# Substitutions in a minibinder against a Rhizobium DUF6894 protein

The target is a DUF6894 domain-containing protein from Rhizobium, possibly a single domain of it: MSIFYFKTEDLDTVSLGDNGYDFPDLMSAIHEAKRLLAEMALDGIPEQSGKRLSVEVSNAQRIPIAKLSLELTISYAQT

The starting design is a 67-residue minibinder: MKKRRITMEFAKELKVGRNTLRLEMEIPLPEEEYSESEIERIRREGAELFEDLFDVVEEVFLRRIKQ

Folding the sequences together gives this model.
């Protein structure tokens, strides 16, 4: 078990991920990062603007070791 | 020697008339921190996630165009 930190970003809102979480290994922490990204992406789909999301995974020393980014852009024609 | 980074990129776009939908996903990984099988697993599962997310967003997009 190792401690990992997750910093999330949703448009202009940043969560610094001050709490560490135990996972068996790095791949397990990456799976959690994917789950967090999917949760944020599906949480309300914007009507006229996109989403810019990221999840950054850091090790126990708070060194970034992975980042997952997602950008959704929607433009509807004006009538 | 610098650590190399492999970046997995997924992108898909749909245009219907003057309406557009684009989804992009990026997974930069330090190549030396992951085995070859771990990289392939991340790539495969990332592609599946990306396609699932695009399908959901596409459905919403198309419904909004019909309104």
């Amino acid at each position: 078990m190792s401690i990992f930190y997750f910093k999330t970003e949703d448009l202009d809102t940043v969560s610094l991920g001050d709490n560490g979480y135990d996972f068996p290994d790095l791949m397990s922490a990456i799976h959690e990062a994917k789950r967090l990204l999917a949760e944020m992406a599906l949480d309300g789909i914007p009507e006229q603007s996109g989403k810019r999301l990221s999840v950054e995974v850091s090790n126990a020393q708070r060194i970034p070791i992975a980042k997952l980014s997602l950008e959704l852009t929607i433009s509807y024609a004006q009538t | 020697m610098k650590k190399r980074r492999i970046t997995m990129e997924f992108a898909k776009e749909l245009k219907v008339g003057r309406n557009t939908l684009r989804l992009e996903m990026e997974i930069p990984l330090p190549e030396e921190e992951y085995s070859e099988s771990e990289i392939e697993r991340i790539r495969r599962e990332g592609a599946e996630l990306f396609e699932d997310l695009f399908d959901v967003v596409e459905e919403v997009f198309l419904r909004r165009i019909k309104q």

The site combines a strand, running from target Ile65 to Ser75, with a helical surface that includes target Leu26, Met27, Ile30, Lys34 and Leu42. The binder's second strand pairs with the target strand through backbone hydrogen bonds, while its helix and the preceding loop cover neighboring side chains.

All structures and effects described here are predictions from a structural model, plausible but unverified by measurement. Each variant is built on and compared with the best design so far, called the reference, which is initially the starting design.

## Variant 1: Lys2Asn

The substitution is Lys2Asn, and the predicted hold on the target is neither tighter nor looser. Binder position 2 lies in a loop where neither residue makes steady contact with the target, which probably explains why the lost charge matters little. The reference stands.

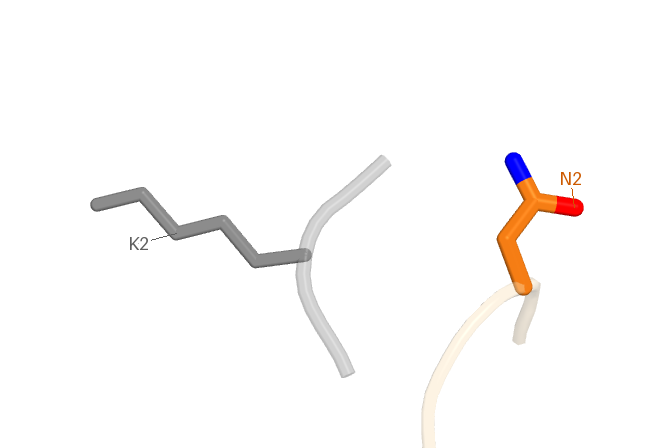
Lys2Asn has no target residue close enough to draw; close-ups show the old side chain in gray, the new one in orange and target residues in blue. In every panel, a dashed line is a polar contact in that particular model; a bond that most other predictions lack is treated as absent in the text.

## Variant 2: Glu26Ile

Glu26Ile is predicted to impair binding severely. Binder Glu26 pairs through its backbone with target Ser69, but with isoleucine the model finds no reliable placement for the binder. Isoleucine normally suits strands and offers the same backbone groups, so the contacts leave the loss unexplained. The substitution is discarded.

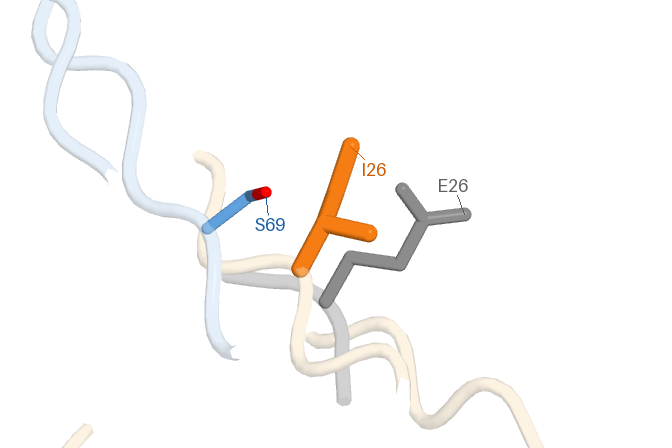
Glu26Ile beside target Ser69, with the variant laid onto the earlier complex.

## Variant 3: Glu38Gln and Ala47Arg

With Glu38Gln and Ala47Arg, the binder is predicted to bind more tightly. Both sit in the binder's helix. Residue 38 rests against target Met27 before and after, while residue 47 has no steady target contact in either form. A neutral amide may suit the nonpolar methionine better than a carboxylate does, but neither substitution is tested alone. The pair enters the reference.

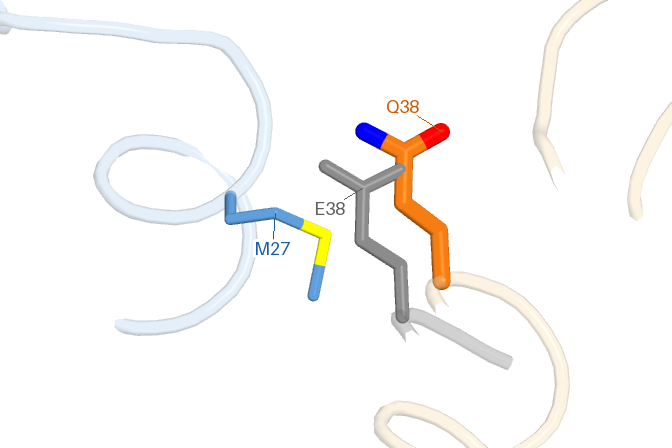
Glu38Gln beside target Met27.

## Variant 4: Asn19Pro and Ile42Leu

The substitutions are Asn19Pro and Ile42Leu, and the predicted hold is looser. In the binder's strand, Asn19 hydrogen-bonds to the backbone of target Ala77, whereas proline only grazes target Thr73. In the helix, Leu42 keeps isoleucine's contact with target Met27, loses target Ile30 and forms a backbone hydrogen bond to target Lys34.

The strand pairing also slips: binder Thr20 moves from target Ser75 to Thr73, and binder Leu21 leaves target Ile74. Proline, which lacks a backbone NH, is a plausible but unisolated cause. Neither substitution is kept.

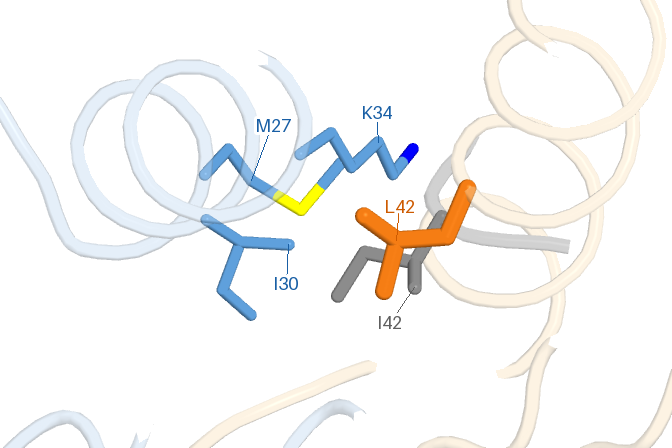
Ile42Leu with target Met27, Ile30 and Lys34.

## Variant 5: Met25Lys and Arg41Gln

Together, Met25Lys and Arg41Gln are expected to weaken binding greatly. In the reference, the strand's Met25 touches target Leu70 and the helix's Arg41 lies against target Met27. The variant yields no dependable complex. Placing a charge against leucine is likely costly, although the shorter side chain at 41 may contribute. The reference is unchanged.

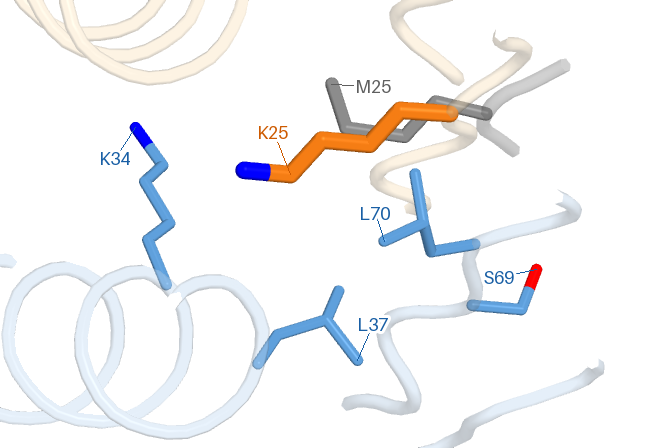
Met25Lys with target Lys34, Leu37, Ser69 and Leu70.

## Variant 6: Ile27Trp

With Ile27Trp, the binder is expected to bind far more loosely. The strand's Ile27 contacts target Leu68, and tryptophan additionally reaches target Ile30 and Lys34. However, binder Leu29 loses target Ala66, and binder Tyr34 loses target Leu26 and Ile30. The large indole appears to make its contacts by displacing its neighbors. Isoleucine stays.

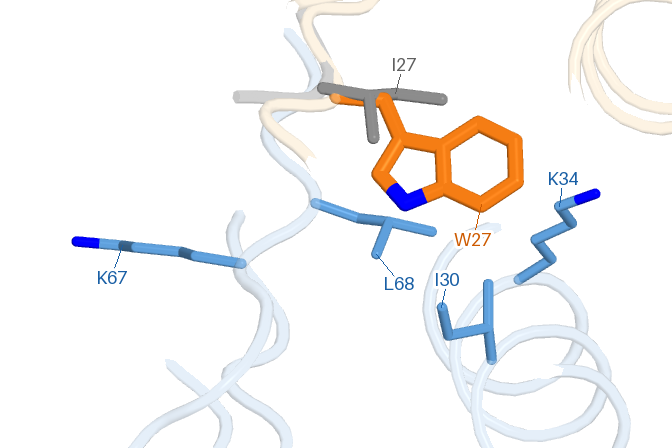
Ile27Trp with target Ile30, Lys34, Lys67 and Leu68.

## Variant 7: Tyr34Glu and Arg41Lys

The substitutions are Tyr34Glu and Arg41Lys, and the predicted hold is much looser. Binder Tyr34, in the loop, covers target Leu26 and Ile30 and hydrogen-bonds to the backbone of target Ile65, while binder Arg41 touches target Met27. The variant cannot be placed with confidence. Replacing a ring with a carboxylate on a nonpolar patch is the likelier cause, though the two effects are not separated. Both are discarded.

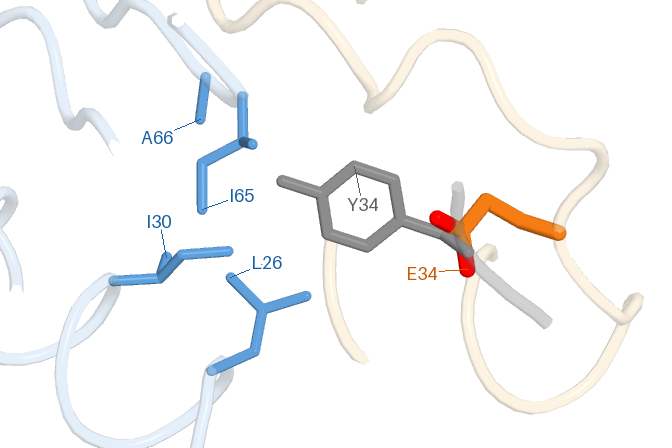
Tyr34Glu with target Leu26, Ile30, Ile65 and Ala66, with the variant laid onto the earlier complex.

## Variant 8: Met25Leu and Tyr34Lys

Met25Leu with Tyr34Lys is predicted to impair binding severely. Binder Leu25 gives up methionine's contact with target Leu70 and only brushes target Ser69, while binder Lys34 keeps none of tyrosine's contacts. The binder shifts, losing contact with target Met27, Ala66 and Leu68. A charge at 34 again accompanies a large loss, but leucine's branched shape may also fit poorly at 25. The reference stands.

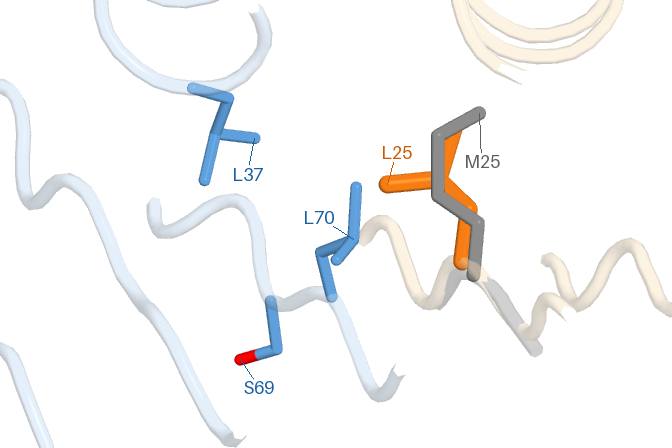
Met25Leu with target Leu37, Ser69 and Leu70.

## Variant 9: Pro30Ala

With Pro30Ala, the binder is predicted to bind more tightly. At the end of the binder's strand, Pro30 touches target Ile65. Alanine keeps that contact and adds a backbone hydrogen bond to the same residue, and binder Pro28 gains one with target Lys67. Restoring the NH that proline lacks apparently lets the strands pair further. This variant becomes the reference.

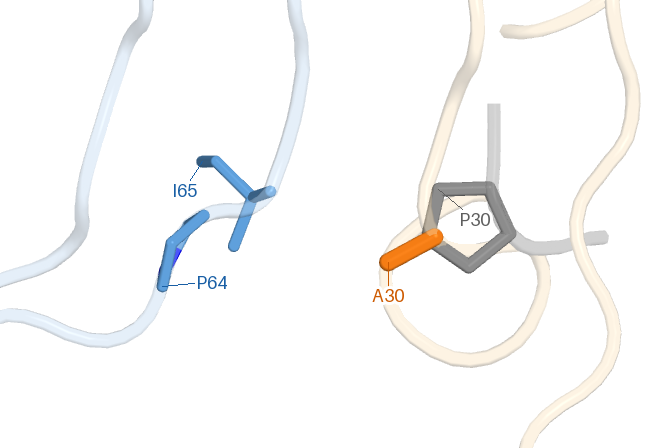
Pro30Ala with target Pro64 and Ile65.

## Variant 10: Asn19Glu

The substitution is Asn19Glu, and the predicted hold is essentially unchanged. Binder Asn19 touches target Ala77 and hydrogen-bonds to its backbone, whereas glutamate lies against target Ile74. The binder adopts a different placement, so the similar outcome need not mean that the residues do the same job. Asparagine stays.

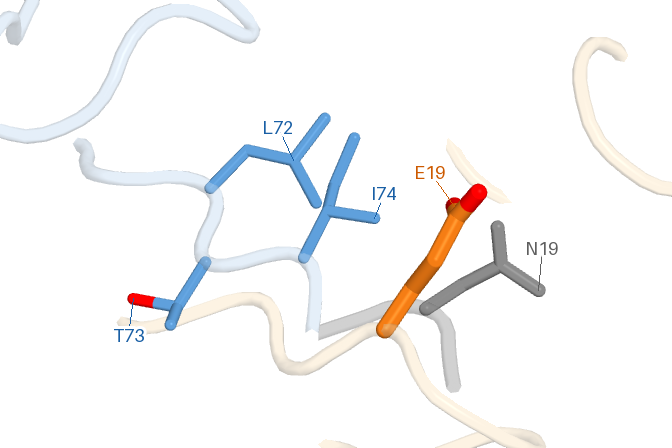
Asn19Glu with target Leu72, Thr73 and Ile74, with the old binder laid onto the new placement.

## Variant 11: Leu21Tyr and Ile42Leu

Leu21Tyr with Ile42Leu is expected to weaken binding greatly. The strand's Leu21 contacts target Ile74; tyrosine instead meets target Ile45 and Leu72 and hydrogen-bonds to the backbone of target Pro46, with the binder seated differently. Binder Leu42 again keeps target Met27 but loses Ile30. The ring may be too bulky, yet Ile42Leu occurs in two variants predicted to be weaker and could share the responsibility. Neither is kept.

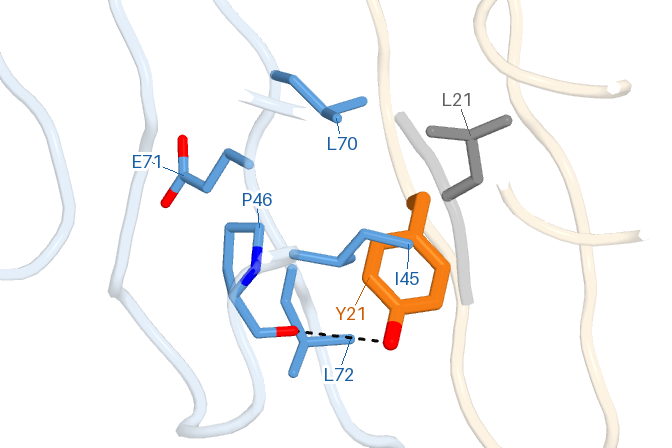
Leu21Tyr with target Ile45, Pro46 and Leu70 to Leu72, with the old binder laid onto the new placement.

## Variant 12: Asn19Leu

With Asn19Leu, the binder is expected to bind far more loosely, and no convincing complex emerges. Leucine's side chain cannot replace asparagine's hydrogen bond to target Ala77. Glutamate also gives up that bond without penalty, however, so the lost bond is an incomplete explanation. This position may simply prefer a polar residue. The reference stands.

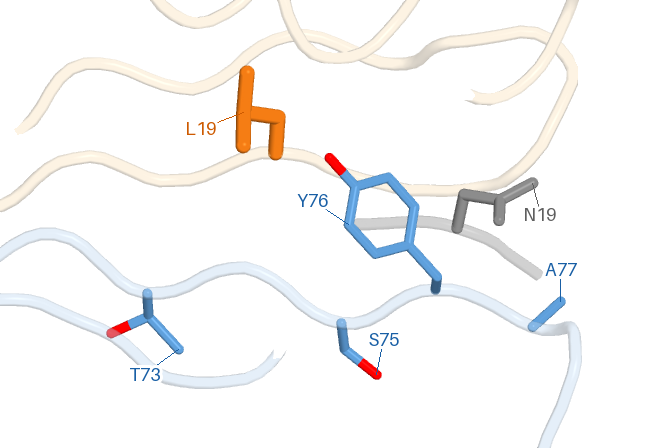
Asn19Leu with target Thr73, Ser75, Tyr76 and Ala77, with the variant laid onto the earlier complex.

## Variant 13: Tyr34Phe

The substitution is Tyr34Phe, and the predicted hold is tighter. Without the hydroxyl, binder residue 34 loses its contact and hydrogen bond with target Ile65, but the ring still covers target Leu26 and Ile30. Together with the charged replacements, this suggests that nonpolar packing is what matters here; the hydroxyl may cost more to bury than its bond repays. Phe34 enters the reference.

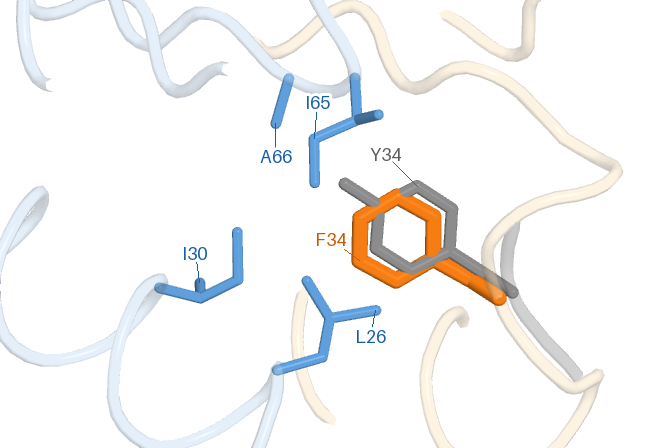
Tyr34Phe with target Leu26, Ile30, Ile65 and Ala66.

## Variant 14: Pro28Val and Lys66Asn

Pro28Val with Lys66Asn is predicted to improve binding. Binder Val28 keeps the backbone hydrogen bond with target Lys67, though not proline's packing against it, and binder Leu53 gains contact with target Ala38. Binder residue 66, in the helix, has no steady target contact before or after. Valine's preference for strands may stabilize the pairing, but its contribution is not isolated. Both are carried forward.

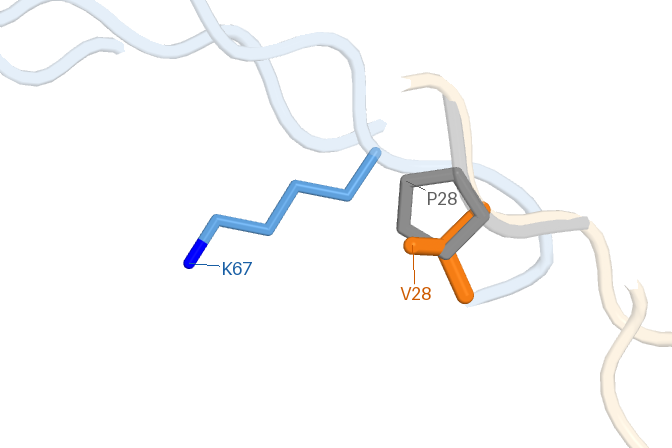
Pro28Val beside target Lys67.

## Variant 15: Arg22Asn and Glu33Ile

With Arg22Asn and Glu33Ile, the binder is predicted to bind much as the reference does. Strand residue 22 keeps its backbone pairing with target Thr73. In the loop, Ile33 adds target Leu26 to glutamate's contact with target Ile65, and binder Met25 gains target Leu37. The extra contacts bring no evident net benefit, and the reference stands.

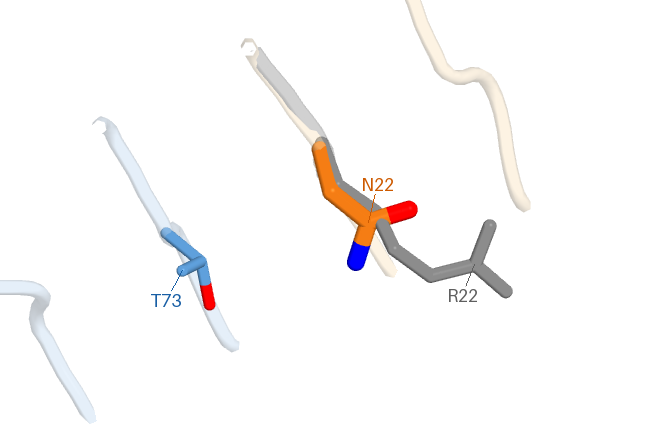
Arg22Asn beside target Thr73.

## Variant 16: Val28Gln and Arg41Tyr

The substitutions are Val28Gln and Arg41Tyr, and the predicted hold is about the same. Binder Gln28 preserves the backbone bond with target Lys67, and binder Tyr41 lies against target Met27 as arginine does. Neither valine at 28 nor a positive charge at 41 therefore seems essential. The pair is not adopted.

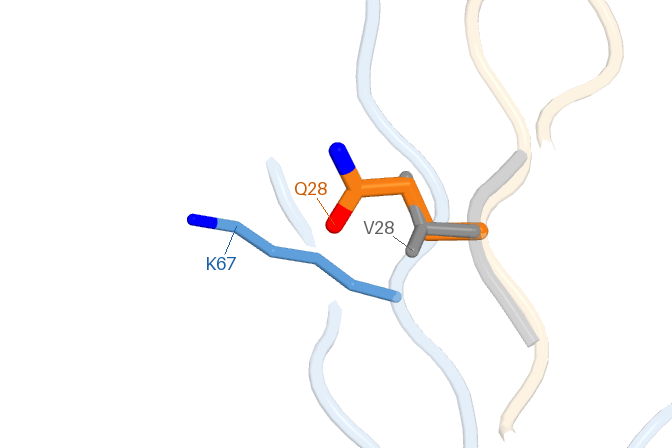
Val28Gln beside target Lys67.

## Variant 17: Glu26Lys and Phe61Leu

Glu26Lys with Phe61Leu is expected to make little difference to binding. Binder residue 26 still pairs with target Ser69 despite the reversed charge. In the helix, Leu61 keeps phenylalanine's contact with target Tyr76 but loses target Ile74. Since lysine is tolerated at 26 and isoleucine is not, a flexible polar side chain may matter more than the sign of its charge. The reference stands.

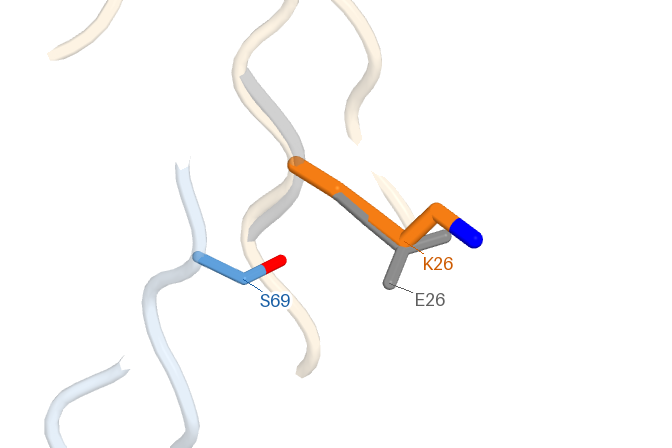
Glu26Lys beside target Ser69.

## Variant 18: Glu33Ser

With Glu33Ser, the binder is expected to bind about as well as the reference. Both residues touch target Ile65 from the binder's loop, suggesting that this contact needs neither length nor charge. Glutamate stays.

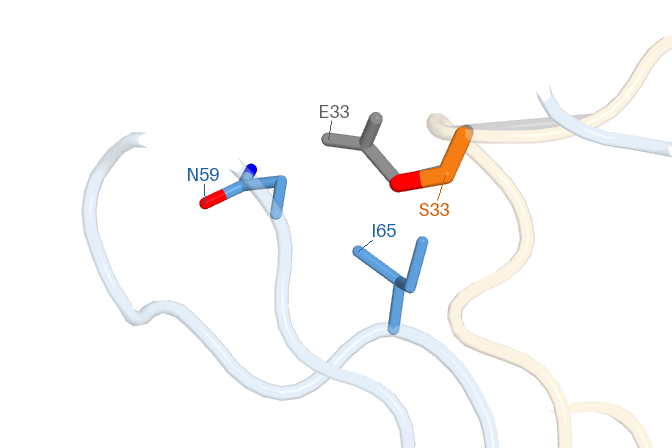
Glu33Ser with target Asn59 and Ile65.

## The resulting design

The best design is variant 14, which carries Pro28Val, Pro30Ala, Tyr34Phe, Glu38Gln, Ala47Arg and Lys66Asn. Its interface is modelled with confidence, and it is predicted to bind far better than the starting design.

Its sequence is: MKKRRITMEFAKELKVGRNTLRLEMEIVLAEEEFSESQIERIRREGRELFEDLFDVVEEVFLRRINQ

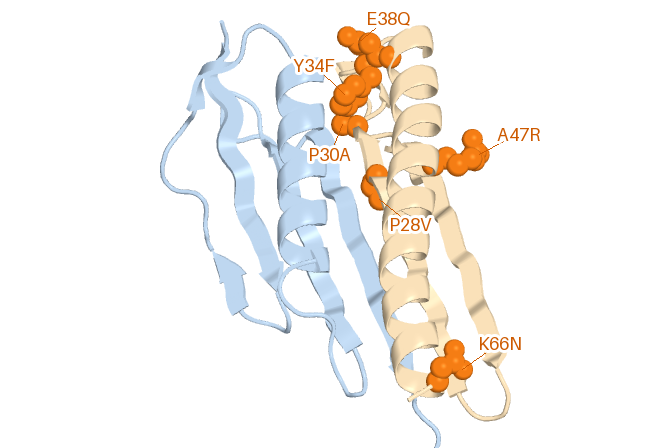
The final complex, with the target in pale blue, the binder in pale orange and the side chains that differ from the start as orange spheres.

## What this target asks of a binder

The predictions favor an extended strand pairing, in which the even-numbered binder residues from 20 to 30 hydrogen-bond along the target backbone from Ser75 to Ile65. Alanine is favored over proline at 30, and valine or glutamine serves at 28. Between the paired positions, binder Leu21, Leu23, Met25, Ile27 and Leu29 supply nonpolar side chains of moderate size that meet target Ile74, Leu72, Leu70, Leu68 and Ala66.

On the target's helical surface, the predictions favor phenylalanine at binder position 34 over target Leu26 and Ile30, with binder Gln38, Arg41 and Ile42 around target Met27. Further along, binder Leu53, Val56, Val57, Val60 and Ile65 make nonpolar contacts, while binder Glu45 and Arg64 form salt bridges with target Lys34 and Glu47; none of these binder positions is tested by substitution. Binder positions 2, 22 and 33 appear permissive.

The predictions disfavor leucine at binder position 19, isoleucine at 26 and tryptophan at 27. On the weaker evidence of paired substitutions, they also disfavor a charge at 34, proline at 19, tyrosine at 21 and the tested replacements of Met25 and Ile42. Throughout, preserving the strand pairing and the existing nonpolar fit appears to count for more than adding contacts.